Engineer: The target is an N-acetyltransferase domain-containing protein: MEIPIKIIQASKSDLPEIGALQTSSFPAEKQQLSHILEESIRKCADTFLLARDENQLLGYILSSPQSDNPQCLKVHSLVIESDHQRQGLGTLLLAALKEVAVELDYKGIRLESPDELLSYFEMNGFVDEEATLLYATSQGYSMIWFNPFYLEEQ

The starting minibinder is: SSDEIAAIMFRLIDFLSANEKDRVAVQGMSREELVEFIRNKGFSDDPEELNALVDMVESYRRKSEAARQ

A model of the two together, with the target as the first chain:
């Protein structure tokens, strides 16, 4: 029997579950501090999305306007609970963020992909930007998805 | 099915994301032109799917325009 999955915006009451999922998913030095997550909810909740069922948080996508190019969203984290990976939840969260980006009239969504996920993000409509040679050889790929309904100014 | 239509819609949106000429052209299309565009690009030839896909495109255009105001 399938349990329905909802995509919702993060709220302050979700912080304990978000923190627990982050702790189980990343080593301590890669985790966002609690007050940073709280600030992201306060400033950018509409682009901080959760996938959950009635029982638990299954994953989240943390994004916010890029500081030096606020027309674009930058994905900072895409996290799926380990027992639910490879079931399309990441694609669902990306699709939800694309819908938000269109609705809020962002130009696009940017992310940094590790080498092993390049094909995954390409299947999700992201294209490799021309990264510097150093960046491409050591860090993976800078990728972008363009909002097809965004109108460039004259 | 509704799952199939949603999958087609995201393929269409991702196609437009990657193809600037087509995404510019779509902004000015009427409903009838959108139906023909989606059919001619090979996303669907089923009338119910075509209507649903065009409804979604028109909805996204309205939402994006509203956000700009």

How does it sit?

Analyst: All structures and outcomes here are model predictions, not experimental results. On binder helix 1, Phe10 rests on target Ala95, while Ile13, Leu16 and Ser17 cover the target's Trp145, Phe146 and Pro148. Binder Asp14 pairs with target Lys98. Helix 2 brings Arg23 and Gln27 to the target loop around Pro148. Helix 4 sets Val57, Tyr60 and Arg61 against target Phe149, and its Lys63 and Arg68 form salt bridges with target Glu103 and Asp105.

Engineer: Each step alters the template, meaning the best binder so far. The first is lysine 21 to glutamate, at a helix 2 position with no lasting target contact. Quick sanity check: gain, loss, or wash?

Analyst: A predicted wash, so the template stays. Glu21 doesn't engage the target either, which probably explains why the charge reversal is tolerated, although binder Gln27 loses its contacts with target Pro148 and Phe149.

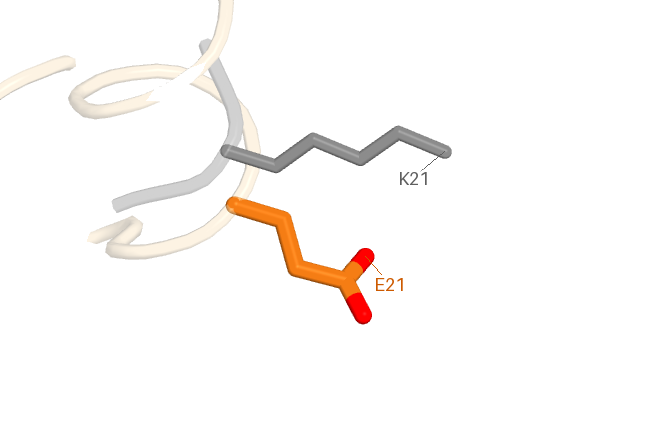
Lysine 21 to glutamate, with the old side chain gray and the new one orange; target residues, blue in close-ups, are too distant to appear here. The close-ups each come from a single predicted structure, whose polar contacts are dashed; a bond that most other predictions lack is treated as absent in the text.

Engineer: Next come aspartate 14 to leucine and alanine 67 to arginine. Asp14 pairs with target Lys98, touches Gly125 and hydrogen-bonds to Trp145. Ala67, on helix 4, touches target Leu104. Are these gain-of-affinity substitutions?

Analyst: No, predicted affinity falls sharply, and no reliable binding arrangement emerges. Leucine cannot make aspartate's polar bonds, and arginine may crowd alanine's spot, but either could be responsible.

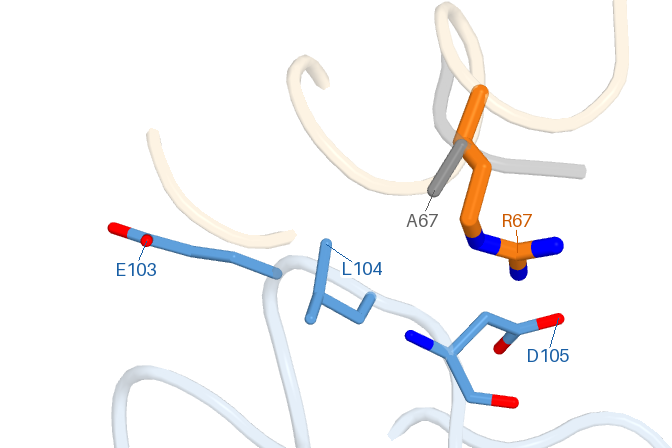
Alanine 67 to arginine, overlaid on the template's pose beside target Glu103, Leu104 and Asp105.

Engineer: Binder Arg23 lies against target Phe146 and Pro148. Hypothetically, would arginine 23 to tyrosine make binding worse or better?

Analyst: Much worse in the prediction, with the binder's placement uncertain. A rigid ring may not fit where arginine's flexible chain does.

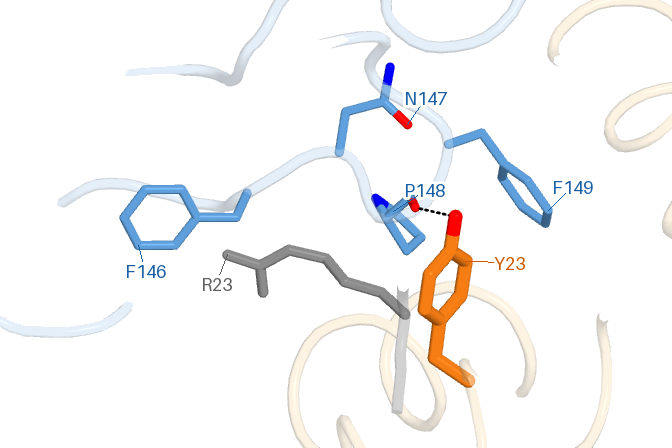
Arginine 23 to tyrosine, near target Phe146 and Pro148.

Engineer: Take arginine 23 to valine at that same site, plus arginine 68 to aspartate. Arg68 pairs with target Asp105 and leans on Leu151. Verdict?

Analyst: Predicted to be strongly detrimental, with no dependable bound position. Aspartate would likely repel target Asp105, and valine has less reach than arginine, though their effects can't be separated.

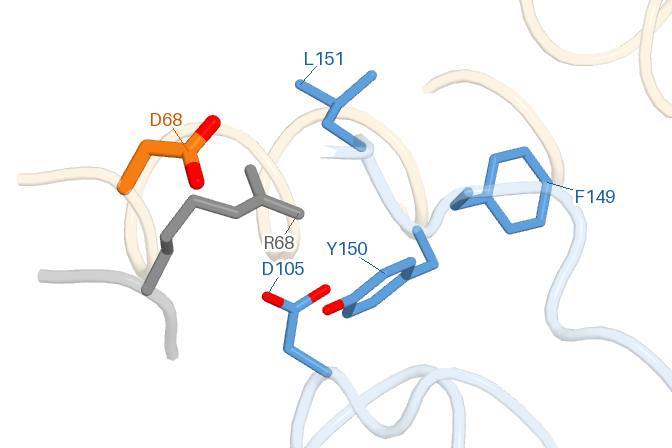
Arginine 68 to aspartate, overlaid on the template's pose near target Asp105 and Leu151.

Engineer: Ala6, early in binder helix 1, makes no regular contact with the target. In what direction, if any, would alanine 6 to arginine move binding?

Analyst: Far upward, as modelled, and this becomes the template. Arg6 forms a salt bridge with target Glu99, an acid that alanine could neither reach nor complement. Binder Met9 and Ile13 now meet target Phe149, which binder Gln27 leaves, and binder Phe10 gains target Lys98. The new charge pair plausibly seats the whole helix more firmly.

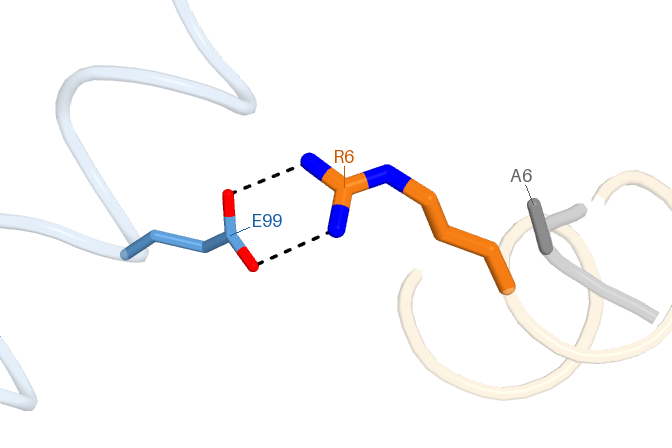
Alanine 6 to arginine, with target Glu99.

Engineer: With Arg6 carried forward, how do leucine 16 to serine and arginine 68 to lysine change affinity? Leu16 touches target Pro148, and Arg68 still holds target Asp105 and Leu151.

Analyst: They are expected to lower it greatly, and the binder has no clear placement. Serine removes a nonpolar partner for the proline, while lysine keeps the charge but has fewer ways to hydrogen-bond. Both may contribute.

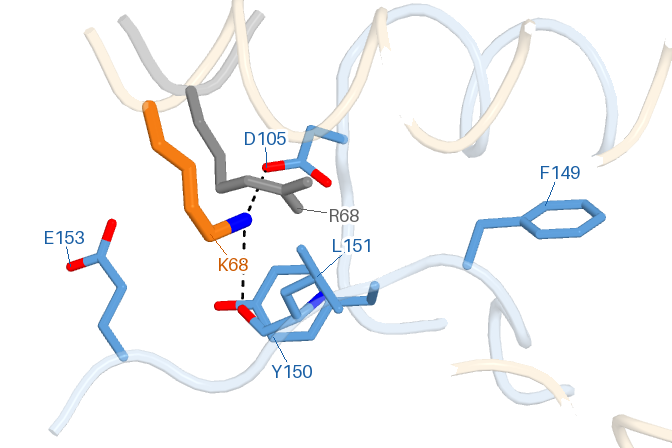
Arginine 68 to lysine, near target Asp105, Tyr150 and Leu151.

Engineer: Now serine 17 to leucine and lysine 63 to asparagine. Ser17 sits against target Trp145 and hydrogen-bonds to the backbone of Gly125 and Phe146. Lys63 pairs with target Glu103. Gain, loss, or wash?

Analyst: A large predicted loss, without a trustworthy complex. Leucine puts bulk where a small hydroxyl fits against backbone, and asparagine gives up the charge. Either might do the damage.

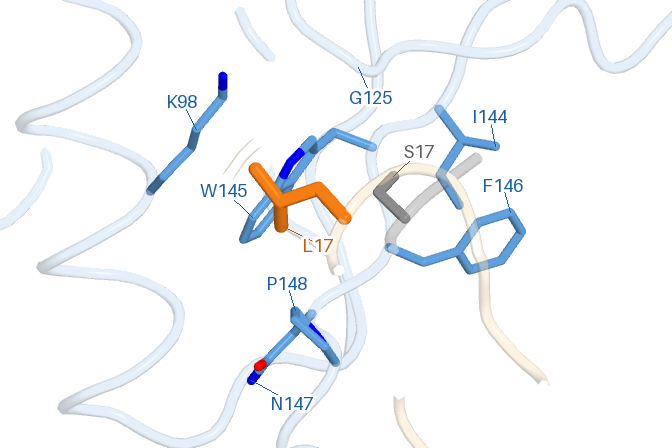
Serine 17 to leucine, overlaid on the template's pose by target Gly125, Trp145 and Phe146.

Engineer: What about aspartate 14 to serine with tyrosine 60 to arginine? Asp14 keeps its earlier partners and now touches target Asn124. Tyr60 covers target Val102 and Phe149 and hydrogen-bonds to Glu99. Is that a gain in affinity?

Analyst: No, computed affinity drops steeply and the docking becomes uncertain. A salt bridge and an aromatic ring on a nonpolar patch go together, so neither takes the blame alone.

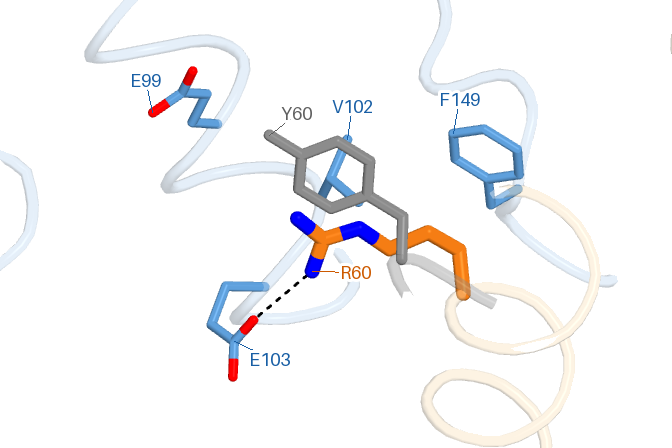
Tyrosine 60 to arginine, among target Glu99, Val102, Glu103 and Phe149.

Engineer: Would arginine 61 to lysine plus arginine 68 to alanine make binding worse or better? Arg61 rests on target Phe149, and Arg68 spans target Asp105 and Leu151.

Analyst: Worse, by prediction. Lys61 only grazes target Phe149, and Ala68 hardly reaches target Asp105 and Glu153. Binder Glu65 picks up target Leu151, apparently too little to offset the lost salt bridge and packing.

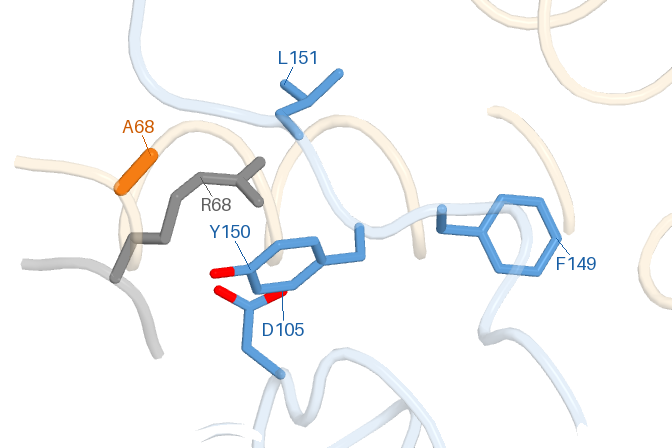
Arginine 68 to alanine, near target Asp105 and Leu151.

Engineer: In this template, binder Gln27 hydrogen-bonds to the backbone of target Tyr150 and touches Leu151. Verdict on glutamine 27 to phenylalanine?

Analyst: Highly detrimental, as computed. The ring does lie against target Phe149 and Leu151, and binder helix 4 gains contacts on that loop. But phenylalanine can't make the backbone bond, and binder helix 1 loses contacts with target Asn124, Gly125 and Phe149. Added nonpolar contact seems a poor trade for a well-placed amide.

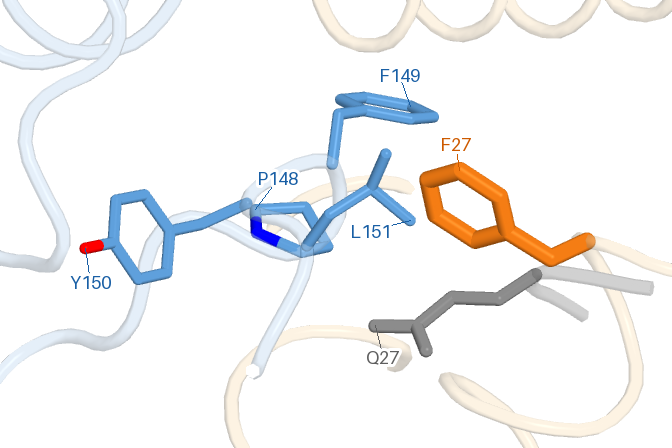
Glutamine 27 to phenylalanine, beside the target loop from Pro148 to Leu151.

Engineer: Back to binder Leu16, on target Pro148. Which way, if any, would leucine 16 to alanine move binding?

Analyst: Far downward in the model. Ala16 still touches the proline, but binder Met9 loses target Phe149. A methyl group probably buries too little of this nonpolar surface, so keeping a contact need not preserve its value.

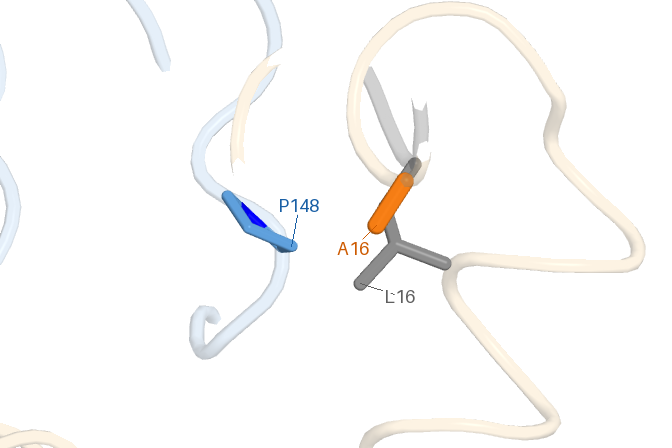
Leucine 16 to alanine, with target Pro148.

Engineer: How do phenylalanine 10 to leucine and arginine 68 to glutamine change affinity? Phe10 lies across target Ala95, Lys98 and Glu99, and Arg68 pairs with target Asp105.

Analyst: They are predicted to lower it substantially. Leu10 keeps only target Ala95, and other binder helix 1 contacts with target Phe149 and Asn124 disappear. Gln68 hydrogen-bonds to target Asp105 and the Leu151 backbone, but has no charge. Reduced coverage, the missing salt bridge, or both could explain it.

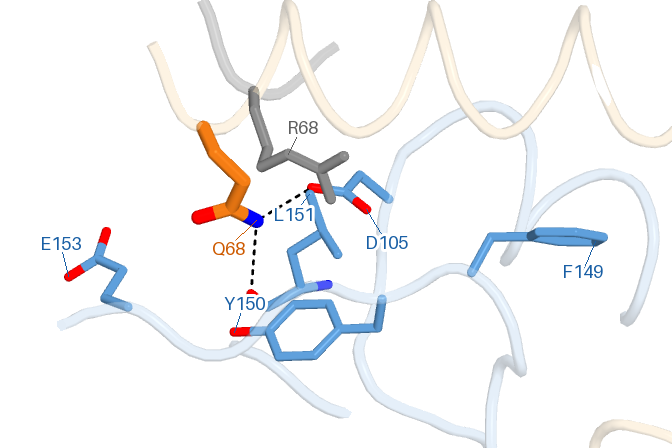
Arginine 68 to glutamine, near target Asp105 and Leu151.

Engineer: Next is arginine 23 to methionine, at the position over target Phe146 and Pro148. Gain, loss, or wash?

Analyst: A heavy computed loss. Met23 retains target Pro148 but not Phe146, and binder helix 1 sheds contacts with target Lys98 and Phe149. Flexibility alone seems insufficient, so arginine's reach or flat, charged tip may matter.

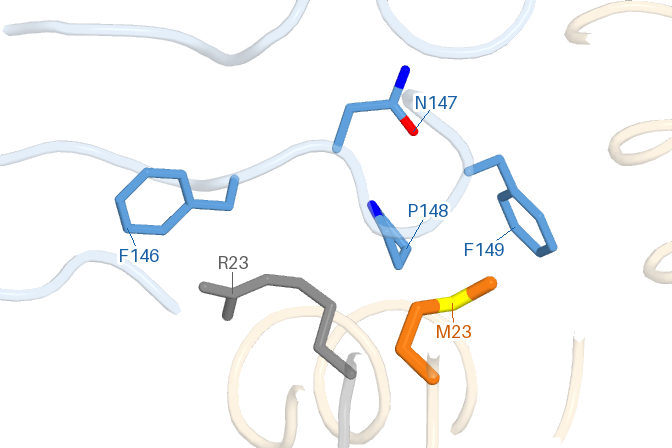
Arginine 23 to methionine, near target Phe146 and Pro148.

Engineer: Consider arginine 6 to asparagine with alanine 18 to leucine. Arg6 pairs with target Glu99, while Ala18, further along helix 1, just brushes target Gly125 and Val127. Does affinity improve?

Analyst: No, modelled affinity falls. Asn6 has no stable partner, Leu18 still only skims the same residues, and the helix loses contacts with target Phe149 and Asn124. Given the earlier single substitution at position 6, the missing salt bridge is the likelier cause, though leucine's effect isn't isolated.

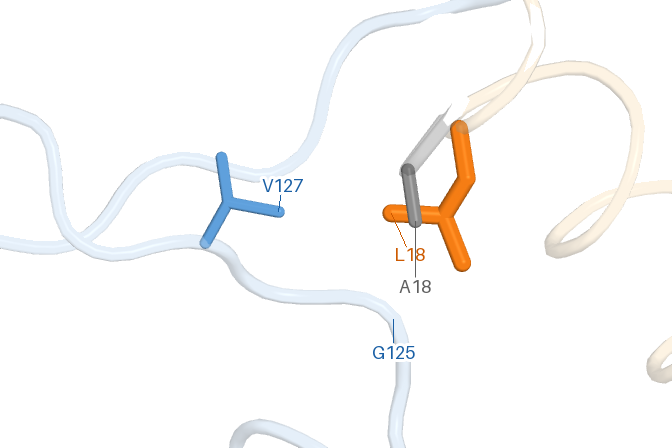
Alanine 18 to leucine, with target Gly125 and Val127.

Engineer: Would isoleucine 13 to methionine with valine 57 to alanine make binding worse or better? Ile13 touches target Trp145, Pro148 and Phe149, and Val57 meets that same Phe149 from helix 4.

Analyst: Better, the prediction says, and both join the template. Met13 and Ala57 keep those partners. Binder Ser64 gains a hydrogen bond to the backbone of target Leu151, and both it and binder Glu65 settle against that leucine as binder Gln27 leaves it. Replacing two branched side chains may let helix 4 fit the loop more closely, but neither substitution earns the credit alone.

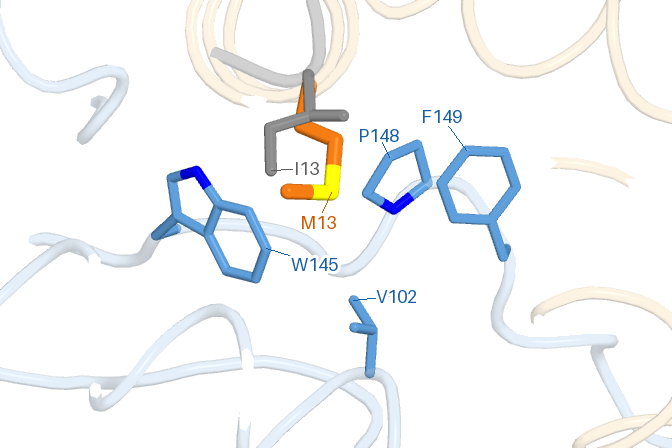
Isoleucine 13 to methionine, among target Val102, Trp145, Pro148 and Phe149.

Engineer: On that template, binder Asp14 still bonds to target Lys98 and Trp145, beside Asn124 and Gly125. Verdict on aspartate 14 to phenylalanine?

Analyst: Severely detrimental by prediction, leaving no convincing bound arrangement. This time position 14 changes alone. The site appears to need a compact, negatively charged hydrogen-bond acceptor, and phenylalanine offers none of that.

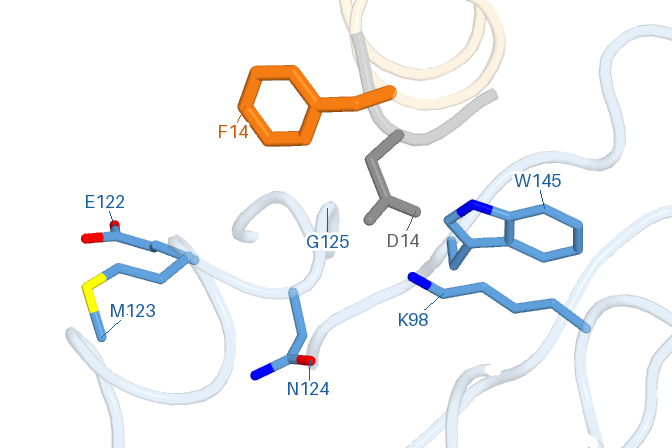
Aspartate 14 to phenylalanine, near target Lys98, Asn124, Gly125 and Trp145.

Engineer: Suppose aspartate 14 to phenylalanine comes with leucine 34 to phenylalanine. Leu34, on helix 3, has no persistent target contact. Where does binding move relative to the template?

Analyst: Steeply downward, as modelled, again with no settled placement. The substitution at 14 is probably enough to explain it, and Phe34 provides no evident rescue.

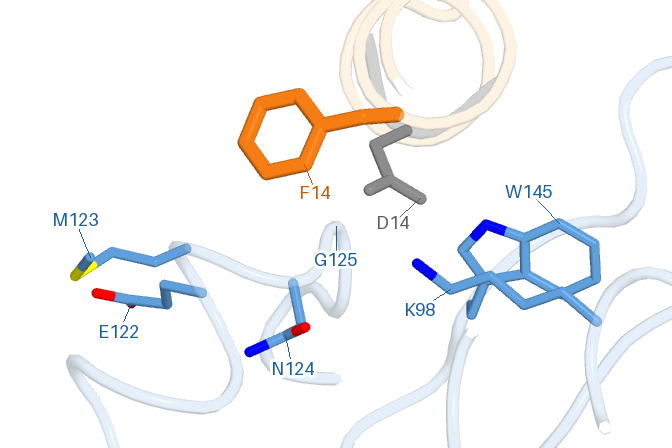
Aspartate 14 to phenylalanine in the double variant, near target Lys98 and Trp145.

Engineer: Binder Arg23 still covers target Phe146 and Pro148. How does arginine 23 to threonine change affinity?

Analyst: It is expected to lower it. Like methionine, Thr23 keeps target Pro148 and loses Phe146, again suggesting that covering both matters. The contacts don't explain why this drop is milder, and the templates differ.

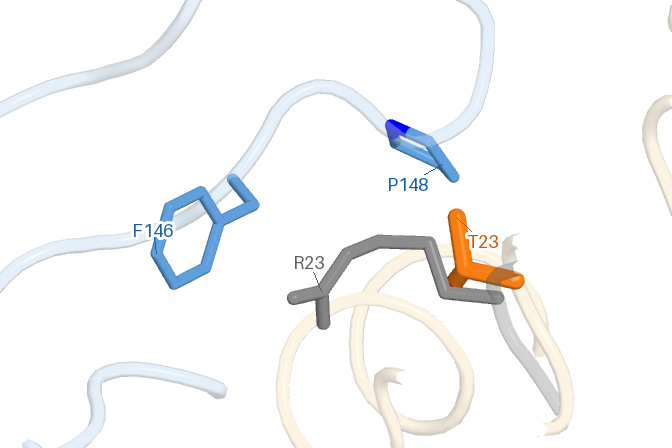
Arginine 23 to threonine, with target Phe146 and Pro148.

Engineer: Which design comes out best overall?

Analyst: The one carrying alanine 6 to arginine, isoleucine 13 to methionine and valine 57 to alanine. It is predicted to bind far better than the start, with a confidently modelled interface. Its sequence is: SSDEIRAIMFRLMDFLSANEKDRVAVQGMSREELVEFIRNKGFSDDPEELNALVDMAESYRRKSEAARQ

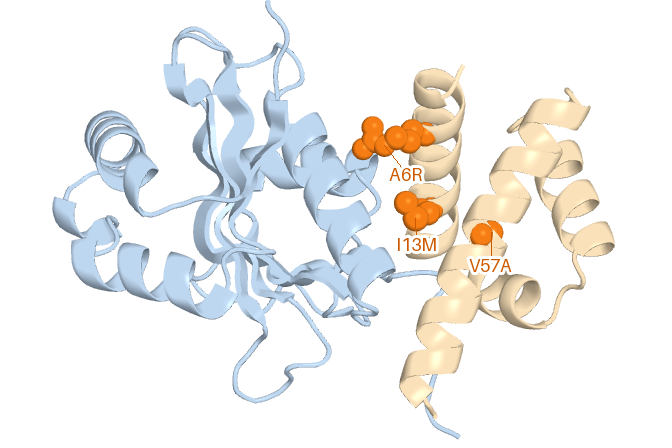
The final complex, with the target pale blue, the binder pale orange and the side chains that differ from the start as orange spheres.

Engineer: What does this target want from a binder?

Analyst: The predictions favor nonpolar cover for target Trp145, Pro148 and Phe149, surrounded by matched charges and backbone hydrogen bonds. Single substitutions give the clearest support: a long positive side chain at binder position 6 for target Glu99, a small acid at 14 for target Lys98 and Trp145, leucine's bulk at 16 for target Pro148, arginine at 23 across target Phe146 and Pro148, and an amide at 27 for the target loop's backbone.

Paired substitutions, with less certainty, favor binder Met13 together with Ala57, aromatic rings at 10 and 60, a small hydroxyl at 17, and Lys63 and Arg68 facing target Glu103 and Asp105. The predictions argue against removing or reversing those charges, trimming binder Leu16, and putting bulky nonpolar groups where polar side chains already bond to the target.